# Side-chain swaps in a minibinder against an Anaplasma DsbD-domain protein

The target is the thiol:disulfide interchange protein DsbD N-terminal domain-containing protein from Anaplasma.

Target sequence: MCDMRLPMGTFMRLAALQFSLLLCCVSAAHAADSGKYLNHVNTKVDVGSVSGNVVNAAVTFDVESGWHICAKEPGDTGMPTVFSFESEEVKEHTIHWPKHSEIVDKAADKTLKSNVYSGTVVFPVKLEVAEGVRHVRLNVSFAACGPSCVPQSRVLTIDVPEQGFENGTVLDLIDEWKNR

Starting binder sequence: SELDDFYYYALKLAYKHLKDNLNLLEPFLNVFHYQFIKLFAIANPELSDEEVEEVRKRLKKMQKEFIKKVKSQ

Nothing here was measured: all structures and effects on binding come from a structure prediction model.

## A43M

Binder A43, in helix 2, rests against target L6 and F11. True or false: relative to the starting design, A43M would favor binding.

Prediction: False; it would strongly disfavor binding. The variant cannot be placed reliably on the target, so no contacts explain the result. The starting design remains the parent, the best design so far, on which the next swap is made.

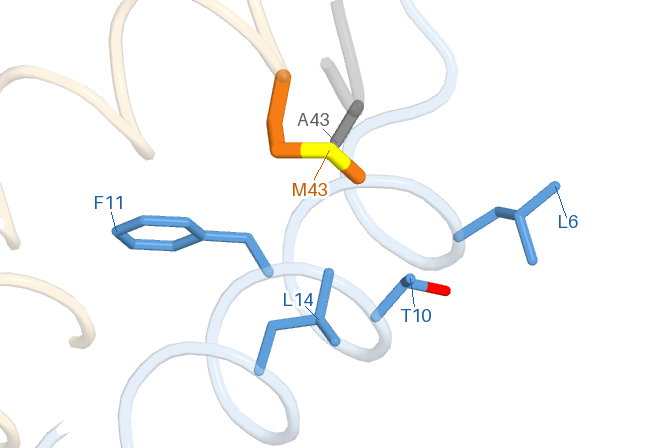
A43M beside target L6, F11 and L14, with the old side chain gray, the new one orange and target residues blue. Throughout, dashed lines are the polar contacts of just the one model drawn; the description keeps to bonds found in a majority of the models.

## Y34S

Binder Y34, in helix 2, lies against target T77 and M79 and hydrogen-bonds to D105. Should Y34S be avoided?

Prediction: Yes, binding drops. Serine keeps only the M79 contact, and binder N23 and D49 lose target N139 and K110, respectively. Serine is probably too short to span the site.

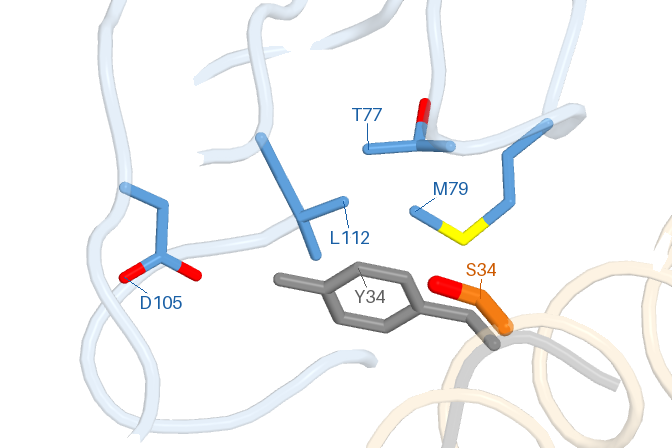
Y34S near target T77, M79 and D105.

## Y34Q

Glutamine replaces the same tyrosine beside target T77, M79 and D105. Which tag fits the Y34Q variant: better, worse or tie?

Prediction: Worse, by a wide margin. No dependable complex emerges. Glutamine can form hydrogen bonds, but its flexible chain may be a poor substitute for a flat ring.

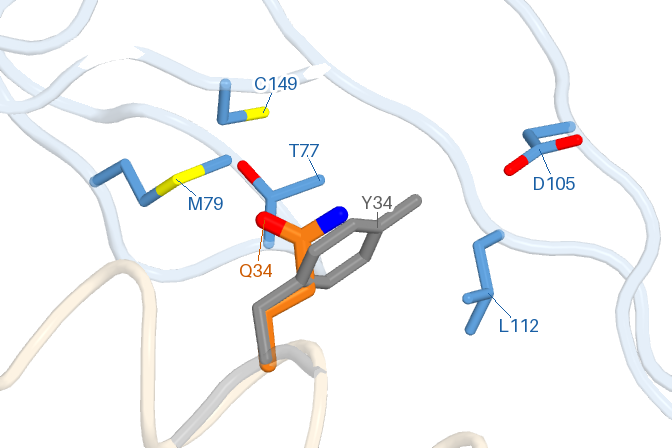
Y34Q overlaid on the parent's pose, with target T77, M79 and D105.

## Y34F

Y34F keeps the binder ring that meets target T77 and M79 and removes the hydroxyl that bonds to D105. Is there any binding benefit?

Prediction: None; it is a major liability, and the binder's placement becomes uncertain. Tyrosine's ring and hydroxyl seem to matter together, though the contacts do not explain why serine costs less than glutamine or phenylalanine.

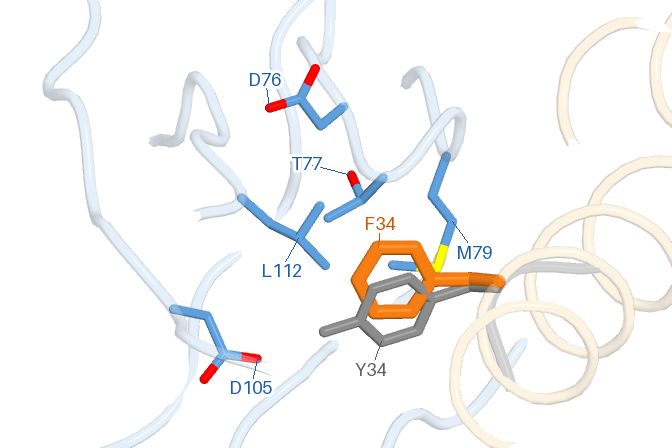
Y34F overlaid on the parent's pose, with target T77, M79 and D105.

## N23E

Binder N23, in helix 2, hydrogen-bonds to target N139. What is the impact of N23E on binding strength?

Prediction: It decreases sharply, and no convincing binding arrangement is found. A longer, negatively charged side chain may not suit this polar spot.

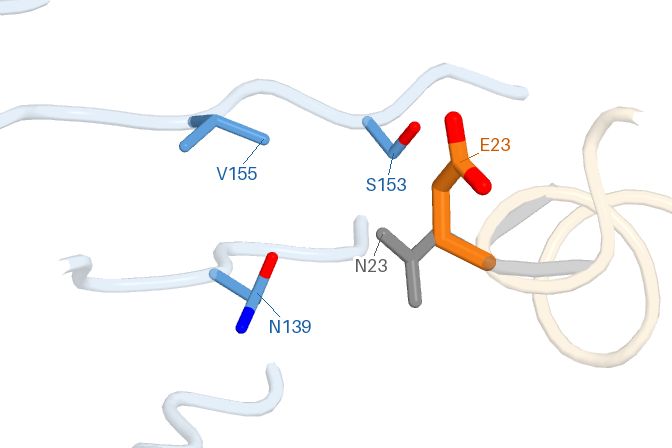
N23E overlaid on the parent's pose, with target N139, S153 and V155.

## P27A

Binder P27, in helix 2, touches target S141 and P151. Does P27A favor binding or disfavor it?

Prediction: It favors binding, and this variant becomes the parent. Alanine keeps the P151 contact. Binder N23 loses its bond to target N139, but hydrogen bonds appear between binder N21 and target S153, and between the backbones of binder A43 and target L6. Alanine is small and restores the backbone NH that proline lacks, which may help the helix settle.

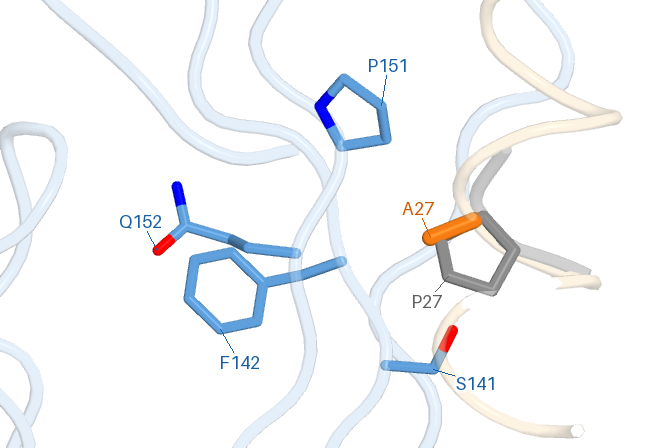
P27A near target S141 and P151.

## A14F

Binder A14, in helix 1, contacts target F19. True or false: relative to the parent, A14F would favor binding.

Prediction: False; it would greatly weaken binding. The ring reaches target F19, L22 and L23, but the binder shifts, its H17 leaving target L23 and its N21 leaving target S153. The added bulk probably pushes the helix out of place.

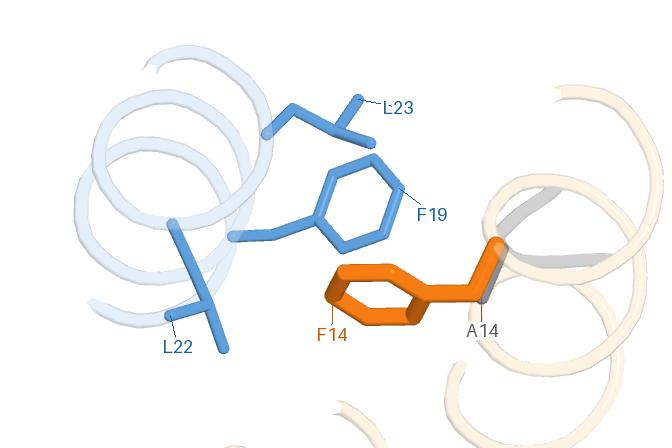
A14F near target F19, L22 and L23, with the parent overlaid on the new pose.

## V31Y

Binder V31, in helix 2, sits among target L22, M79, C149 and P151. Should V31Y be avoided?

Prediction: Yes, binding drops steeply. Tyrosine adds target G78 and A143, while the binder loses hydrogen bonds to target S141 and S153. A large ring in a valine-sized hollow likely disturbs the surrounding fit.

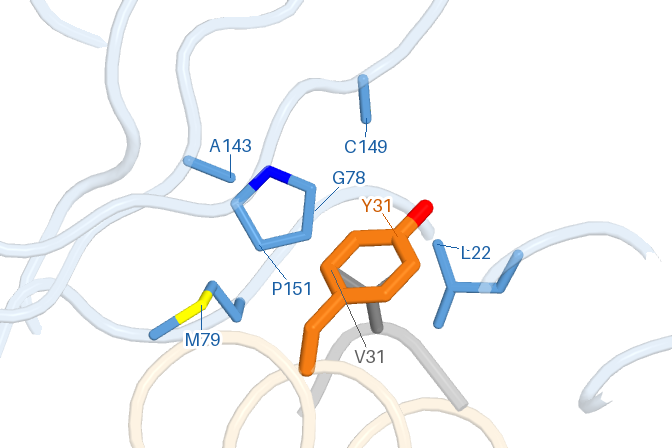
V31Y among target L22, M79, A143, C149 and P151.

## K38R

In the parent, helix 2 residue K38 only grazes target A107 and A108. Is the K38R variant better, worse or a tie?

Prediction: A tie, so lysine stays. Arginine forms a salt bridge with target D105 and leans on A107, while binder D49 loses target K110. Gain and loss may cancel.

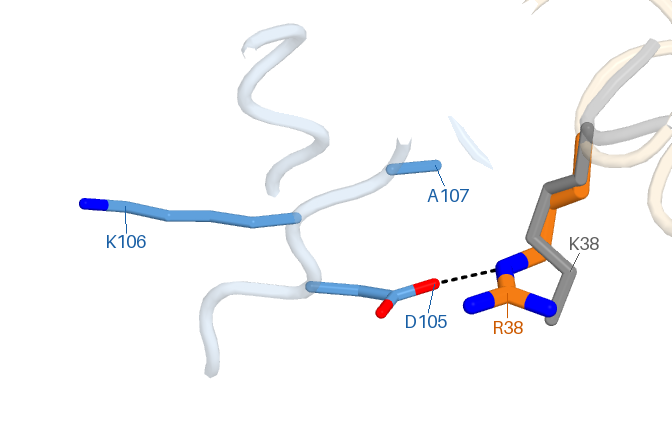
K38R near target D105 and A107.

## L18H

Binder L18, in helix 1, rests on target L23. Does L18H bring any binding benefit?

Prediction: No real benefit or harm, and the parent stands. Histidine just brushes target L23 and V26, suggesting that leucine's contact contributes little.

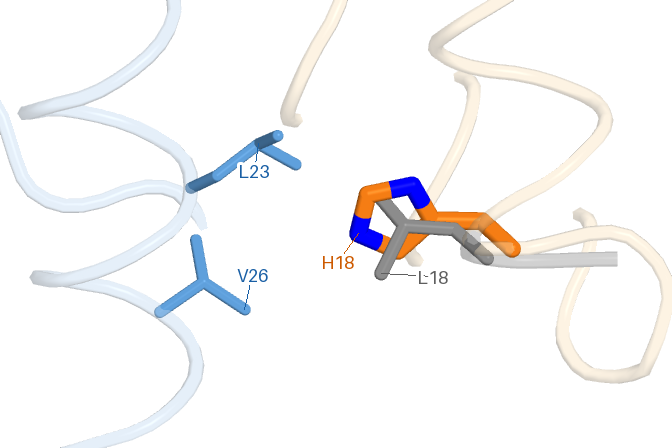
L18H beside target L23 and V26.

## N21Q

Binder N21, in a loop, hydrogen-bonds to target S153. How does N21Q affect binding strength?

Prediction: It is essentially unaffected, and asparagine stays. Glutamine finds no lasting partner, so that bond alone appears dispensable.

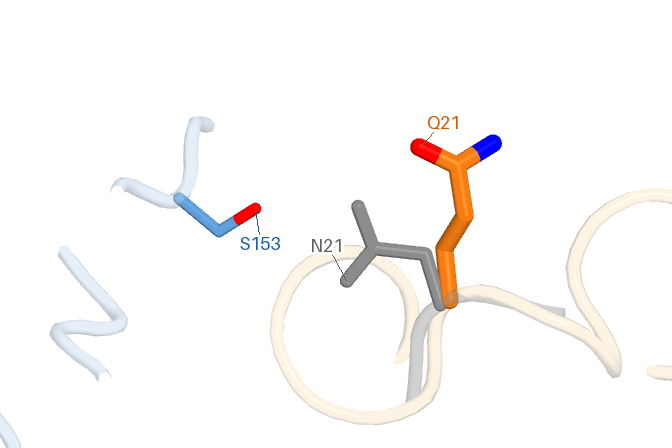
N21Q near target S153.

## A27V

Binder A27 touches target P151. Does A27V favor binding or disfavor it?

Prediction: It strongly disfavors binding. Valine adds target S141, F142 and A143, but binder N23 and K60 lose their hydrogen bonds to target S141 and G78, respectively. Valine is bulkier than alanine and less suited to helices, so it may keep helix 2 from seating properly.

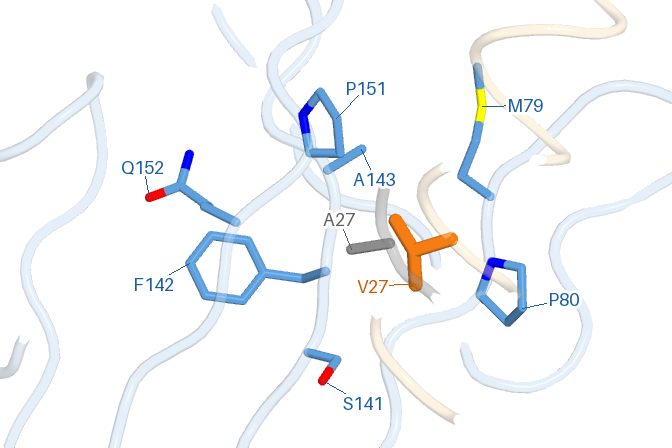
A27V among target S141, F142, A143 and P151.

## A43M with P27A

In the current parent, binder A43 touches target L6 and F11 and shares a backbone hydrogen bond with L6. True or false: here, A43M would favor binding.

Prediction: True, and the new parent carries both P27A and A43M. Methionine trades target L6 for L14 and keeps F11, while binder P45 and E46 let go of target R5. Its nonpolar reach may outweigh those losses. The same swap fared far worse in the starting design, so its value depends on P27A, perhaps through how helix 2 sits.

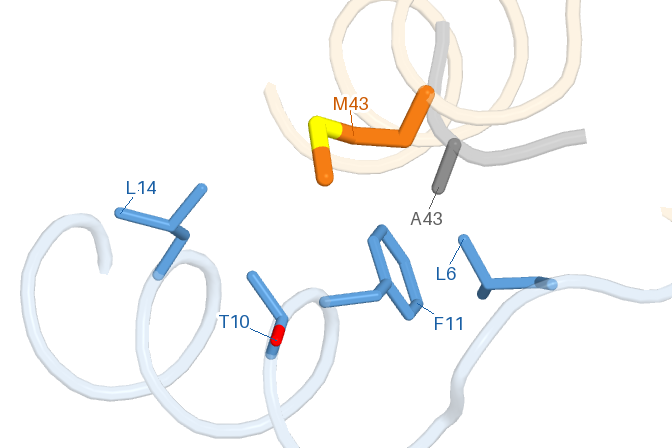
A43M near target L6, T10, F11 and L14.

## N30E

Binder N30, in helix 2, lies against target G78 and M79. Should N30E be avoided?

Prediction: Yes, binding falls a long way. Glutamate also reaches target P80, but binder V31 loses target M79, and the backbone of binder N23 loses its bond to target S141. The extra length and charge may sit poorly against this uncharged stretch of loop.

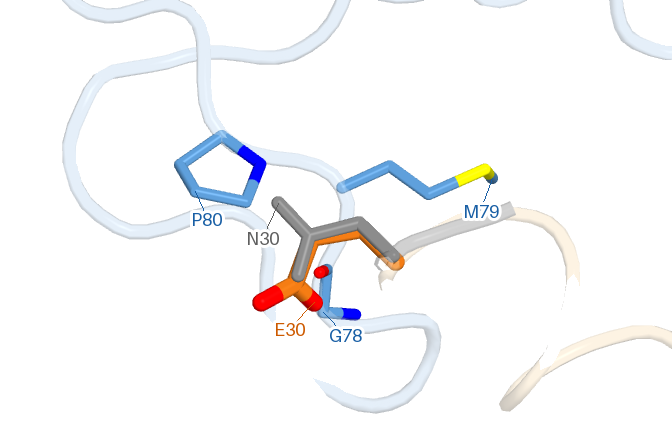
N30E beside target G78, M79 and P80.

## F32W

Binder F32, in helix 2, contacts target F19. How would you tag the F32W variant: better, worse or tie?

Prediction: Tie, leaving the parent unchanged. Tryptophan keeps target F19 and adds A15 and Q18. Either ring probably covers the part that matters.

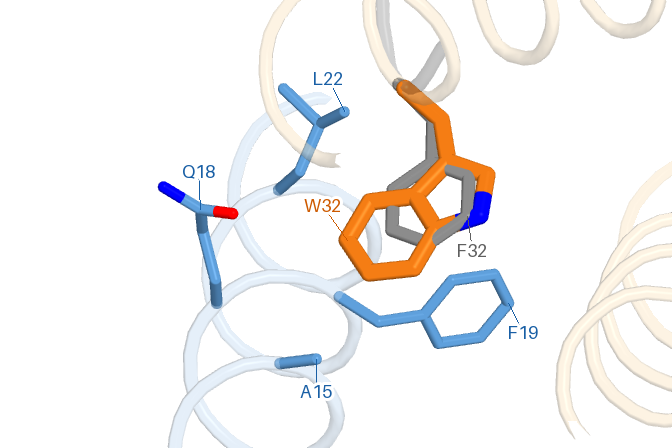
F32W near target A15, Q18 and F19.

## E2P

Binder E2, at the start of helix 1, skims target M8 and M12. Is there any binding benefit from E2P?

Prediction: No appreciable benefit or harm, so glutamate stays. Proline makes only glancing contact with target M12. Helices often tolerate proline in their first turn, which may apply here.

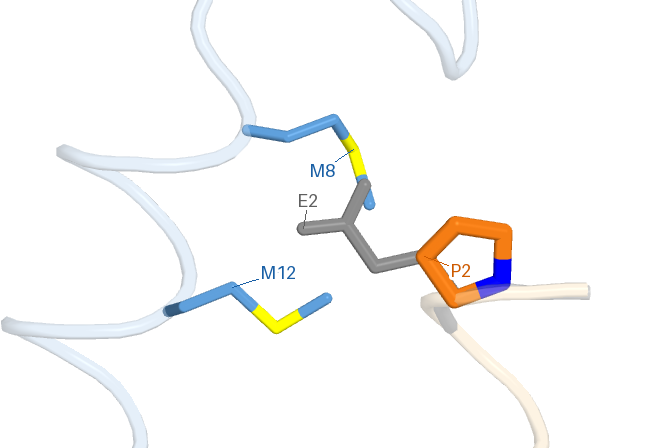
E2P near target M8 and M12.

## F28M

Binder F28, in helix 2, nestles among target F19, L22, L23, V26 and P151. What does F28M do to binding strength?

Prediction: Binding strength decreases. Methionine touches the same residues, so contacts alone do not explain the loss. A rigid ring may fill the space better than a flexible chain.

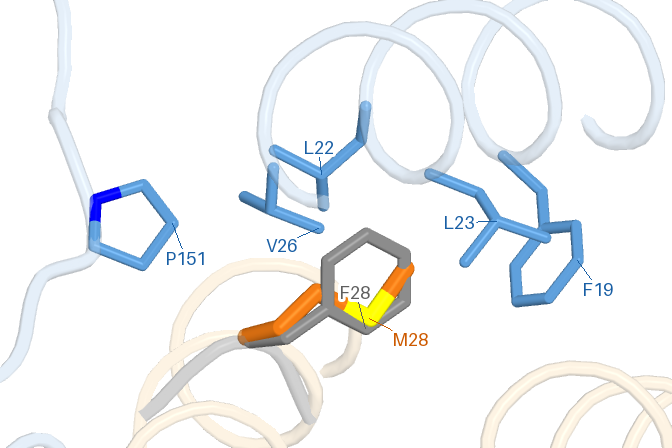
F28M among target F19, L22, L23, V26 and P151.

## N44F

Binder N44, in the loop after helix 2, makes no consistent contact with the target. Does N44F favor binding or disfavor it?

Prediction: It favors binding, and the swap is kept. Phenylalanine meets target M4, P7, M8 and F11, while binder L39 takes over from binder Q35 at target Q18. The gain likely comes from covering more nonpolar surface.

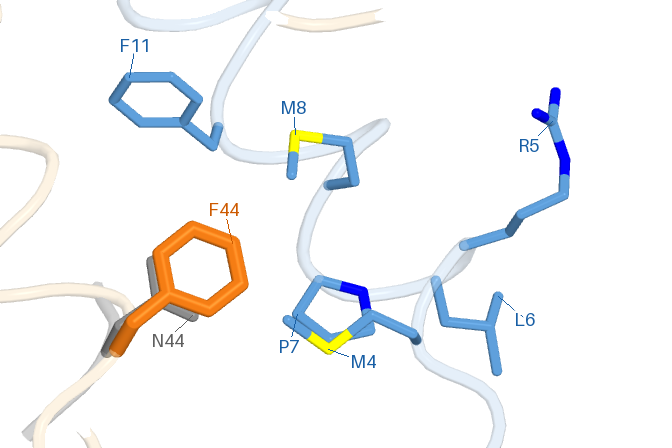
N44F against target M4, P7, M8 and F11.

## The final design

The best design combines P27A, A43M and N44F. It is predicted to bind far better than the starting design, with a confidently modelled interface.

Final binder sequence: SELDDFYYYALKLAYKHLKDNLNLLEAFLNVFHYQFIKLFAIMFPELSDEEVEEVRKRLKKMQKEFIKKVKSQ

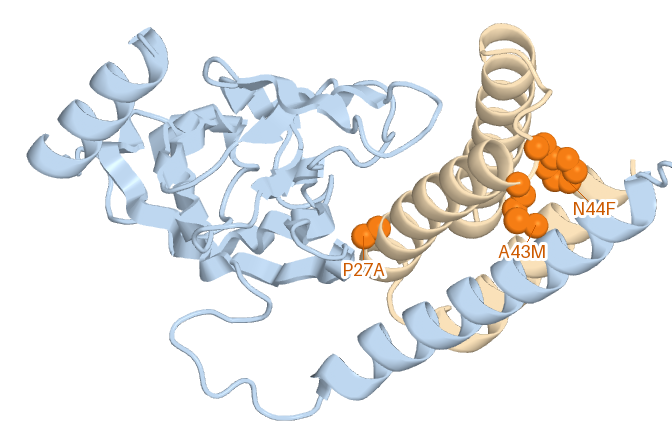
The final complex, with the target pale blue, the binder pale orange and the changed side chains as orange spheres.

## What this target wants from a binder

The predictions favor nonpolar cover along the target's helical stretch from M4 to V26. Binder L39, F40, M43 and F44 gather around target F11, and binder A10, L13, A14, F28 and F32 around target F19. Aromatic rings suit binder positions 28, 32 and 44, while methionine suits 43 once alanine occupies 27.

Where helix 2 meets target T77 to M79 and the strands bearing S141 and P151, the predictions favor a close fit: alanine at binder position 27, compact valine at 31, tyrosine at 34, and neutral asparagine at 23 and 30. Binder positions 2, 18, 21 and 38 tolerate the swaps tried.

They disfavor extra bulk at binder positions 14, 27 and 31, glutamate at 23 or 30, and replacing Y34 or F28. Touching more target residues is no guarantee of better predicted binding, especially when existing contacts are displaced.